Designing an antibody Fv against a bacterial sensor kinase

The target is a sensor kinase from a bacterial two-component system, and the sequence may cover just one domain.

Target sequence: MLCRKLYYNLSKSNWRRKRFRPLRSGGDENAELHASGYYALFVDTVPDDVKRLYTEAATSDFAALAQTAHRLKGVFAMLNLVPGKQLCETLEHRIREKDAPGIEKYISDIDAYVKSLL

Starting Fv: VH: EVQLVESGAEVKKPGASVKVSCKASGYNLNFLLIHWVRQAPGQRLEWMGWILFGFGTTKYSQKFQDRVTITRDTSASTAYMELSSLRSEDTAIYYCARKRIDDDDDSPTYTSIPFAYWGQGTLVTVSS VL: QSALTQPASVSGSPGQSITISCTGTSSDIGSYDSVSWFQQHPGKAPKLMLYDVSKRPSGVSSRFSGSKSGNTASLTISGLQAEDEADYYCSSKADNNTYVFGGGTKLTVL

Co-folded model of the target and the binder:
Amino acid sequence: MLCRKLYYNLSKSNWRRKRFRPLRSGGDENAELHASGYYALFVDTVPDDVKRLYTEAATSDFAALAQTAHRLKGVFAMLNLVPGKQLCETLEHRIREKDAPGIEKYISDIDAYVKSLL
Amino acid sequence: EVQLVESGAEVKKPGASVKVSCKASGYNLNFLLIHWVRQAPGQRLEWMGWILFGFGTTKYSQKFQDRVTITRDTSASTAYMELSSLRSEDTAIYYCARKRIDDDDDSPTYTSIPFAYWGQGTLVTVSS
Amino acid sequence: QSALTQPASVSGSPGQSITISCTGTSSDIGSYDSVSWFQQHPGKAPKLMLYDVSKRPSGVSSRFSGSKSGNTASLTISGLQAEDEADYYCSSKADNNTYVFGGGTKLTVL
């Protein structure tokens, strides 16, 4: 049995224990996130995962890169942040193909999207 | 074309510090990973550590972690390696090296080559 | 992290094939397909000859090939030429995003 890092397993994290009210689609996602009661947890976890995407891509740690992308996708899905979810889905596909330009592009796009929500 | 240009040779006394620079060009800085590798005369290559420019994240070899500090200046596209408490056995050529991401025409496959491009080397002499 | 183990020297005659071994542990070569090989002539920086165990960068002769089995990687140079006389180093990714080099092998072409 393989040991995994704690934040890989979203089902056992603070994200799992929150009573989620999905954010409204469209409109002002930034305002909805800030008002949601999830903002502190988002700020505590998501930027660190984005930073991790950069390191893992730069060192070609494909297994860890895939895990981090998948974890981020889970957070965006749980919050109904559809643009972030779609970016992570595409990133996961590019990782499976080992598409270097695609990996860097979508990491940069995820980073920009997260920054727009802070 | 990618080039890594290092600072000039240095002569130091035991107990001093040295700071070697490595200027990179023609690359997306957010994903730029610069390694530092040294080679004493007639000896093997030794990996010292790396820095990722995007966040300034570093990793150090266990051998050097107590004496090496790697930094960068993104506006100058330059990495720095500082080695403190110098000894005569620190006399070596200090190389910076960076990875290549294979973005050539006919392959979408991500290929990371951690030491694809090398600086010209910086000789540091520690005289005692 | 200990250096990867390479023979100190190998020799061969022009036209022959030679193989240089590079042995590590399960914490590096055994777990990662991230082995690179470098050629270094005196006074020059190392030149990349192979990466990811067996892949050649553009401009490197097909006379250079690589393989890996368990904790041991191998560089094979076929059709040996005088200019192949150099020092050869292997490297591998290791645990915790660290890197390790081999001790180097001096190739003499007789």

The site has two neighbouring stretches, each part helix and part loop. One runs from Lys51 to Phe62 and includes Tyr54, Ala58 and Thr59. The other runs from Lys98 to Ser108 and includes Glu104 and Ile107.

The binder's heavy and light chain residues carry the prefixes H: and L:, while target residues have none. Numbering is sequential along each chain and follows no antibody scheme. All structures and binding effects here are computed predictions, and none has been measured. Each design is made from and compared with the best so far, called the reference, which at first is the starting Fv.

1. Q: If L:tyrosine 99 to glycine is the only difference from the reference, does binding stay the same? A: No, it is predicted to fall sharply. L:Tyr99 only grazes Thr59, yet with glycine no reliable binding pose emerges. So small a contact does not explain the loss, and the ring may instead support the surrounding binder loops. The reference stays.

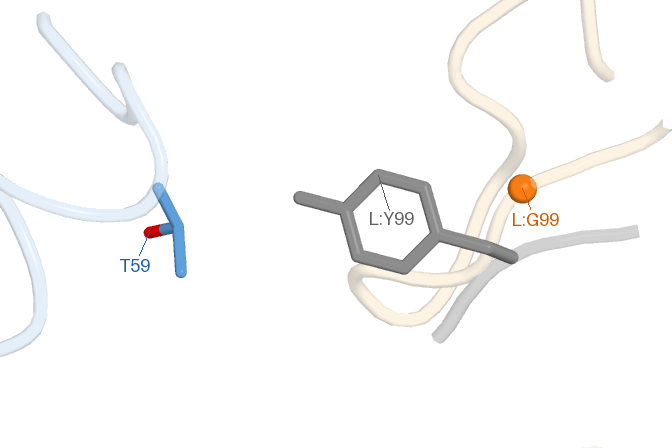
L:tyrosine 99 to glycine near Thr59, with the old side chain in gray, the new residue in orange and the target in blue. These views use one predicted model apiece and draw its polar contacts as dashes; the discussion ignores those that don't recur across predictions.

2. Q: Should H:lysine 99 to arginine go into affinity maturation? A: Yes, it is predicted to boost binding. Both residues rest against Ala58, but arginine adds a hydrogen bond to the Ala58 backbone and a salt bridge with Glu104. Its broad guanidinium group links the two stretches of the site, which seems to outweigh the loss of contacts from H:Tyr110 and H:Ser112 to Ser60. This design becomes the reference.

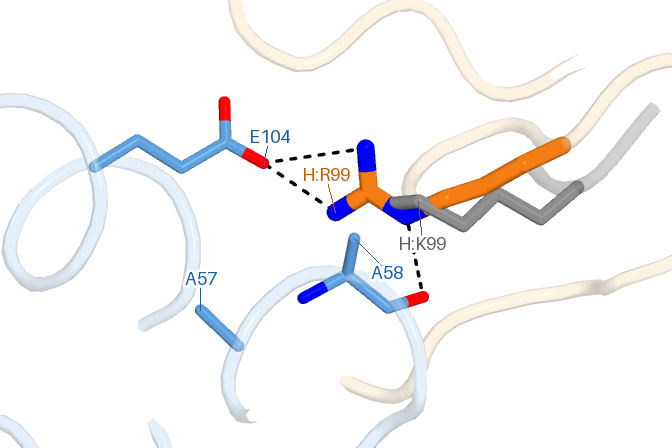
H:lysine 99 to arginine, with Ala57, Ala58 and Glu104.

3. Q: Does H:asparagine 28 to aspartate, with H:proline 114 to tyrosine, enhance binding? A: Yes, predicted binding improves. Neither position has a steady target contact before or after, so the effect is probably indirect, perhaps through loop shape. H:Asp102 gains hydrogen bonds with Gly102 and Glu104, and H:Phe31 reaches Ala57, while some packing on Thr55, Ala100 and Glu104 is lost. Neither edit can be credited alone, and both enter the reference.

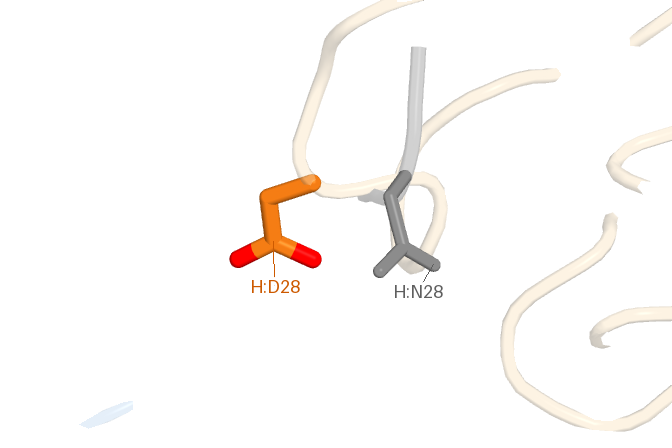
H:asparagine 28 to aspartate, with no target residue near enough to draw.

4. Q: Is H:phenylalanine 31 to serine, with L:asparagine 97 to arginine, enhancing, neutral or detrimental? A: Strongly detrimental, by prediction. In the reference, H:Phe31 lies against Tyr54, Ala57, Glu104 and Ile107, and L:Asn97 hydrogen-bonds to Thr59. The variant has no dependable pose. Losing the ring, crowding Thr59 with a long charged side chain, or both could be responsible. Neither edit is kept.

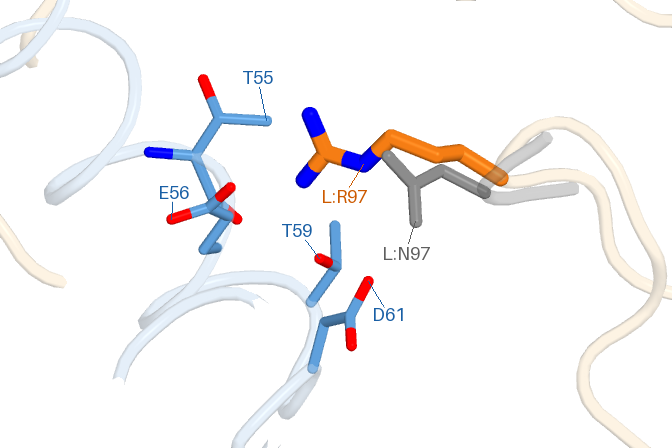
L:asparagine 97 to arginine, laid onto the reference pose beside Thr55, Glu56, Thr59 and Asp61.

5. Q: Can H:leucine 52 to valine out-bind the reference? A: No, it is predicted to fall far short. Leucine touches Tyr54 and Ala58, whereas the shorter valine reaches only Ala58. H:Asp102 also loses its hydrogen bonds to Gly102 and Glu104, and new contacts with Thr55 elsewhere do not compensate. This position appears to need reach as well as hydrophobicity, and leucine stays.

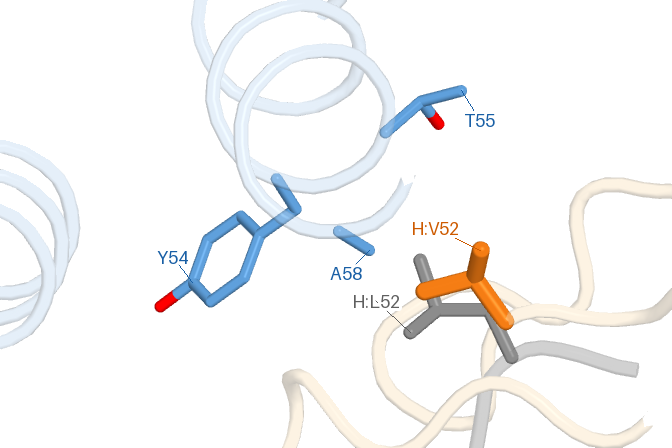
H:leucine 52 to valine, with Tyr54, Thr55 and Ala58.

6. Q: Does H:arginine 99 to histidine, with H:threonine 109 to tyrosine, lose or gain affinity? A: It loses a great deal of predicted affinity. Histidine, shorter and mostly uncharged, gives up the Ala58 hydrogen bond and the Glu104 salt bridge. H:Tyr109 leans on Lys98, where threonine bonded to the Ala100 backbone, and H:Asp102 loses hydrogen bonds too. Design 2 makes the missing arginine a likely contributor. Both edits are dropped.

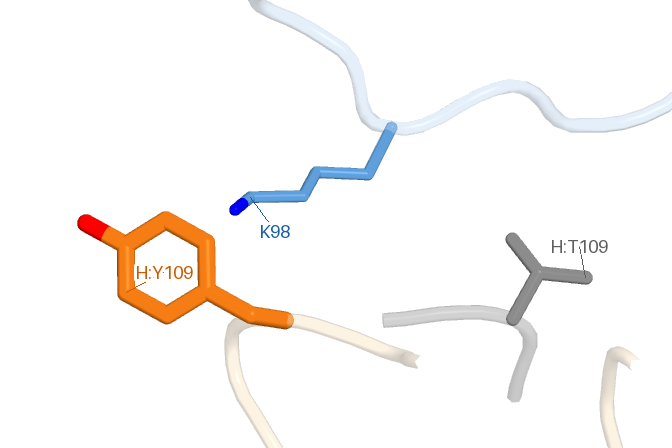
H:threonine 109 to tyrosine beside Lys98, with the reference laid onto the new pose.

7. Q: If H:phenylalanine 31 to arginine and H:tyrosine 110 to asparagine are the only differences, does binding stay the same? A: No, modelled binding drops steeply. H:Arg31 still meets Tyr54 and Glu104 but leaves the nonpolar Ala57 and Ile107. H:Asn110 merely brushes Asp99, whereas tyrosine lay against Phe62 and Lys98. H:Arg99 also loses its bond to Ala58. Removing either ring could be costly, and the reference keeps both.

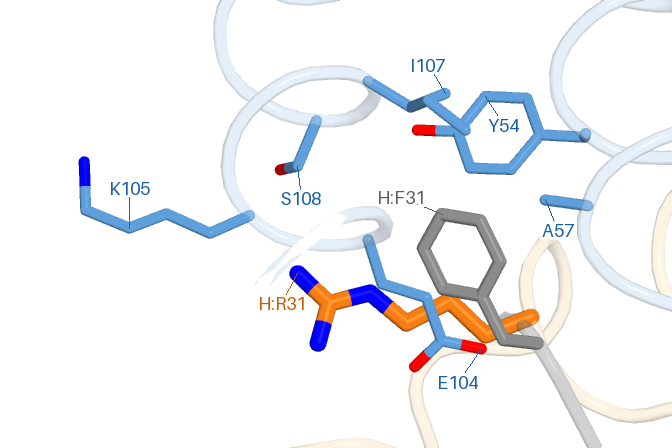
H:phenylalanine 31 to arginine, with target residues including Tyr54, Ala57, Glu104 and Ile107.

8. Q: Should H:leucine 33 to arginine and H:tryptophan 50 to phenylalanine go forward? A: No, together they are expected to undermine binding severely. In the reference, H:Leu33 covers Ala58 and H:Trp50 covers Thr59, but the variant cannot be placed with confidence. A bulky charge probably suits the alanine methyl group poorly, and the smaller ring may leave a gap, though the two effects cannot be separated.

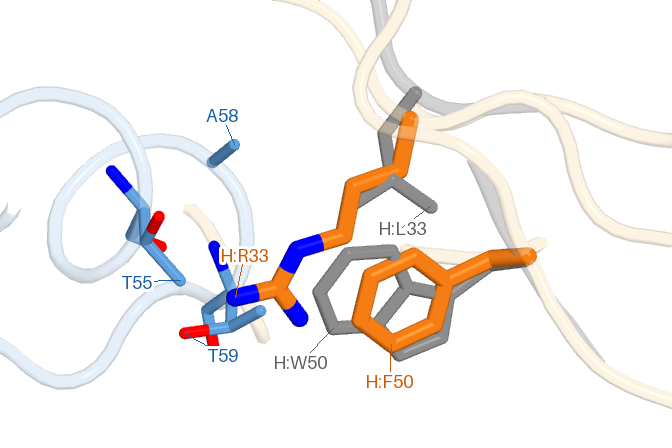
H:leucine 33 to arginine and H:tryptophan 50 to phenylalanine, laid onto the reference pose near Thr55, Ala58 and Thr59.

9. Q: Does H:threonine 111 to aspartate enhance binding? A: No, predicted binding is essentially unaltered. Both residues hydrogen-bond to Ser60 through their own backbone, which may be why the side chain can change. H:Thr109 loses its packing on Ala100 at little apparent cost. The edit is not carried forward.

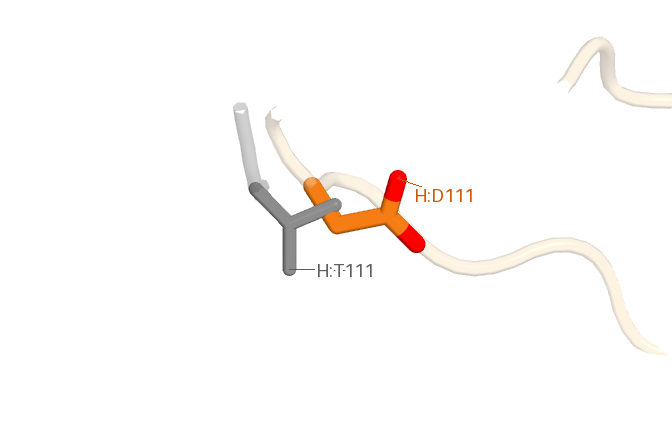
H:threonine 111 to aspartate, with no target residue close enough to be shown.

10. Q: How does H:tyrosine 110 to lysine, with H:serine 112 to arginine, classify: enhancing, neutral or detrimental? A: Detrimental to predicted affinity. Lysine keeps the Phe62 contact and bonds to the Ile95 backbone, but loses Lys98. H:Arg112, like serine, hardly reaches Ser60. Elsewhere H:Leu52 leaves Ala58 and H:Asp102 loses its bond to Gly102, so the new bond seems too little compensation. The reference stands.

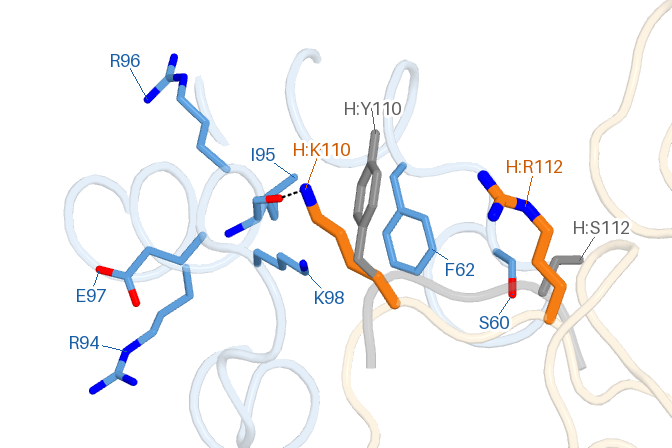
H:tyrosine 110 to lysine and H:serine 112 to arginine, with target residues including Ser60, Phe62, Ile95 and Lys98.

11. Q: Can H:phenylalanine 53 to leucine, with L:serine 34 to methionine, out-bind the reference? A: Yes, it is predicted to. L:Ser34 has no steady target contact, but the longer, nonpolar methionine settles against Ser60 and Phe62. Neither H:Phe53 nor H:Leu53 touches the target steadily. H:Pro108 gains Pro101 and L:Lys93 bonds to the Ser60 backbone, while contacts with Ala57, Ala100 and Gly102 lapse. Methionine offers a plausible explanation, but it is not tested alone. Both edits join the reference.

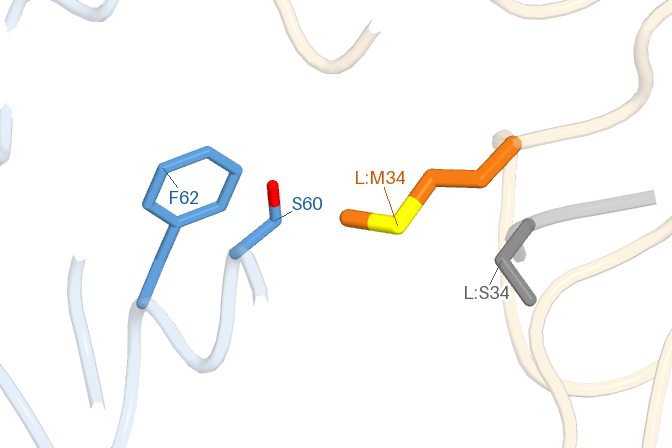
L:serine 34 to methionine, with Ser60 and Phe62.

12. Q: Is affinity lost or gained with H:phenylalanine 55 to arginine and L:asparagine 97 to lysine? A: A large loss is predicted. The pose shifts: H:Arg55 forms a salt bridge with Asp61 in place of the ring's packing on Lys51 and Tyr54, and L:Lys97 meets Ser60 instead of Thr59. H:Asp102 loses its bonds to Glu104. The new salt bridge apparently cannot replace the original fit, and neither edit is kept.

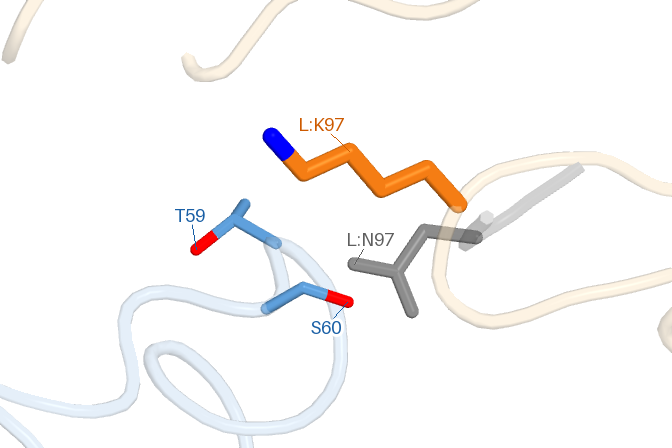
L:asparagine 97 to lysine near Thr59 and Ser60, with the reference laid onto the new pose.

13. Q: With H:leucine 33 to asparagine as the only difference, does binding remain the same? A: No, computed binding decreases greatly. Leucine sits against Ala58, while asparagine, similar in size but polar, scarcely touches it. The pose shifts, and contacts from H:Asp102 to Glu104 and H:Pro108 to Pro101 are lost. Nonpolar cover of Ala58 seems to help position the whole binder, and leucine stays.

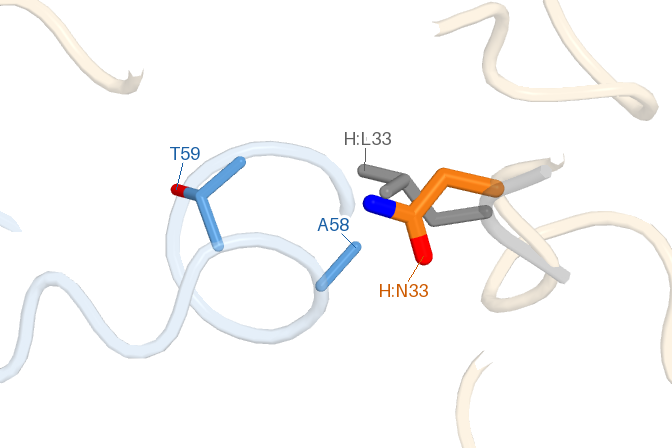
H:leucine 33 to asparagine, with Ala58 and Thr59.

14. Q: Should H:threonine 57 to asparagine and H:tyrosine 110 to phenylalanine go into affinity maturation? A: They are optional, as predicted binding is about the same. H:Asn57 turns faint contacts into packing on Lys51 and a hydrogen bond to Thr55. H:Phe110 keeps Phe62 and adds Lys98 and Ile103, while H:Pro108 leaves Pro101. The tyrosine hydroxyl looks dispensable in this pairing, but the added contacts bring no clear gain. The reference is unchanged.

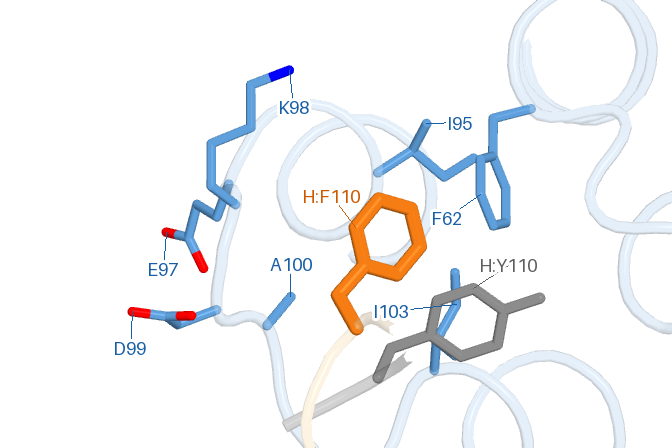
H:tyrosine 110 to phenylalanine, with target residues including Phe62, Lys98 and Ile103.

15. Q: Does H:arginine 99 to lysine, with H:isoleucine 101 to serine, enhance binding? A: No, it reduces predicted binding. Lysine still touches Ala58 but lacks arginine's hydrogen bond there and its salt bridge with Glu104. H:Ser101 hydrogen-bonds to Glu104, which isoleucine only skimmed, yet this seems not to make up the difference. The result agrees with design 2, and both edits are dropped.

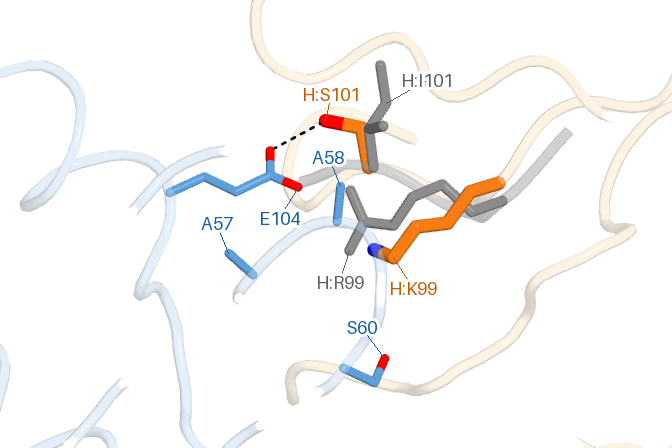
H:arginine 99 to lysine and H:isoleucine 101 to serine, with Ala57, Ala58, Ser60 and Glu104.

16. Q: Is H:phenylalanine 31 to asparagine, with H:tyrosine 110 to phenylalanine, enhancing, neutral or detrimental? A: It is predicted to be detrimental. H:Asn31 keeps Tyr54 and Glu104 but loses Ile107. H:Phe110 keeps Phe62 and adds Ala57, Leu65 and Ile103. Because design 14 tolerates H:Phe110, losing the H:Phe31 ring is the likelier cause, although neither edit is isolated. The reference stays.

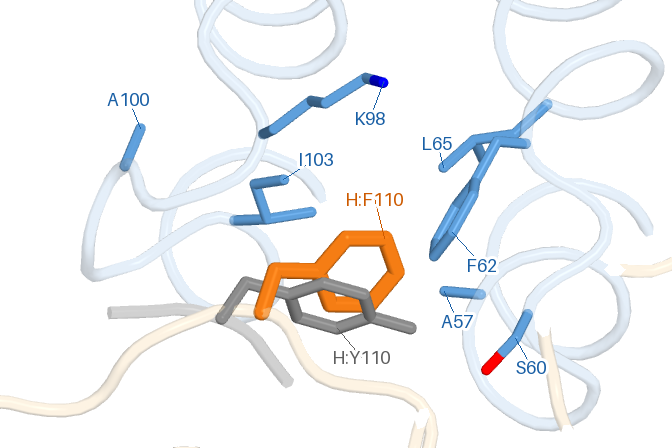
H:tyrosine 110 to phenylalanine, with target residues including Ala57, Phe62, Leu65 and Ile103.

The best overall is design 11, which has a confidently modelled interface and is predicted to bind far better than the start. It carries H:asparagine 28 to aspartate, H:phenylalanine 53 to leucine, H:lysine 99 to arginine, H:proline 114 to tyrosine and L:serine 34 to methionine.

Final Fv: VH: EVQLVESGAEVKKPGASVKVSCKASGYDLNFLLIHWVRQAPGQRLEWMGWILLGFGTTKYSQKFQDRVTITRDTSASTAYMELSSLRSEDTAIYYCARRRIDDDDDSPTYTSIYFAYWGQGTLVTVSS VL: QSALTQPASVSGSPGQSITISCTGTSSDIGSYDMVSWFQQHPGKAPKLMLYDVSKRPSGVSSRFSGSKSGNTASLTISGLQAEDEADYYCSSKADNNTYVFGGGTKLTVL

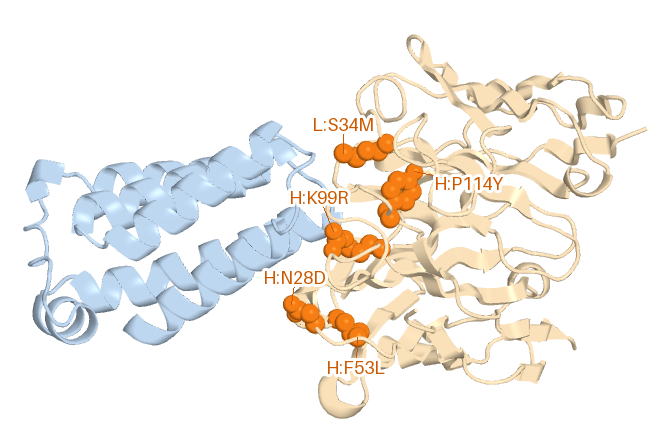
The final complex, with the target in pale blue, the binder in pale orange and the side chains that differ from the start as orange spheres.

For this target, the predictions favor nonpolar cover of the helix from Lys51 to Thr59. That means leucines at H:33 and H:52 around Ala58, the latter also reaching Tyr54, and an aromatic ring at H:31 spanning Tyr54 and Ile107. H:Trp50, H:Phe55 and the small polar L:Asn97 also look worth keeping, though they, like H:Phe31, are tested only in paired edits.

The predictions prefer arginine at H:99, joining the Ala58 backbone to Glu104. Around Phe62 they favor the design with methionine at L:34, and accept tyrosine or phenylalanine at H:110. H:Asp28, H:Leu53 and H:Tyr114 come from favorable pairs but have no clear role of their own.

They argue against shortening H:Leu52, putting polar or charged side chains in the nonpolar patch, and reducing L:Tyr99 to glycine, however little of the target it touches.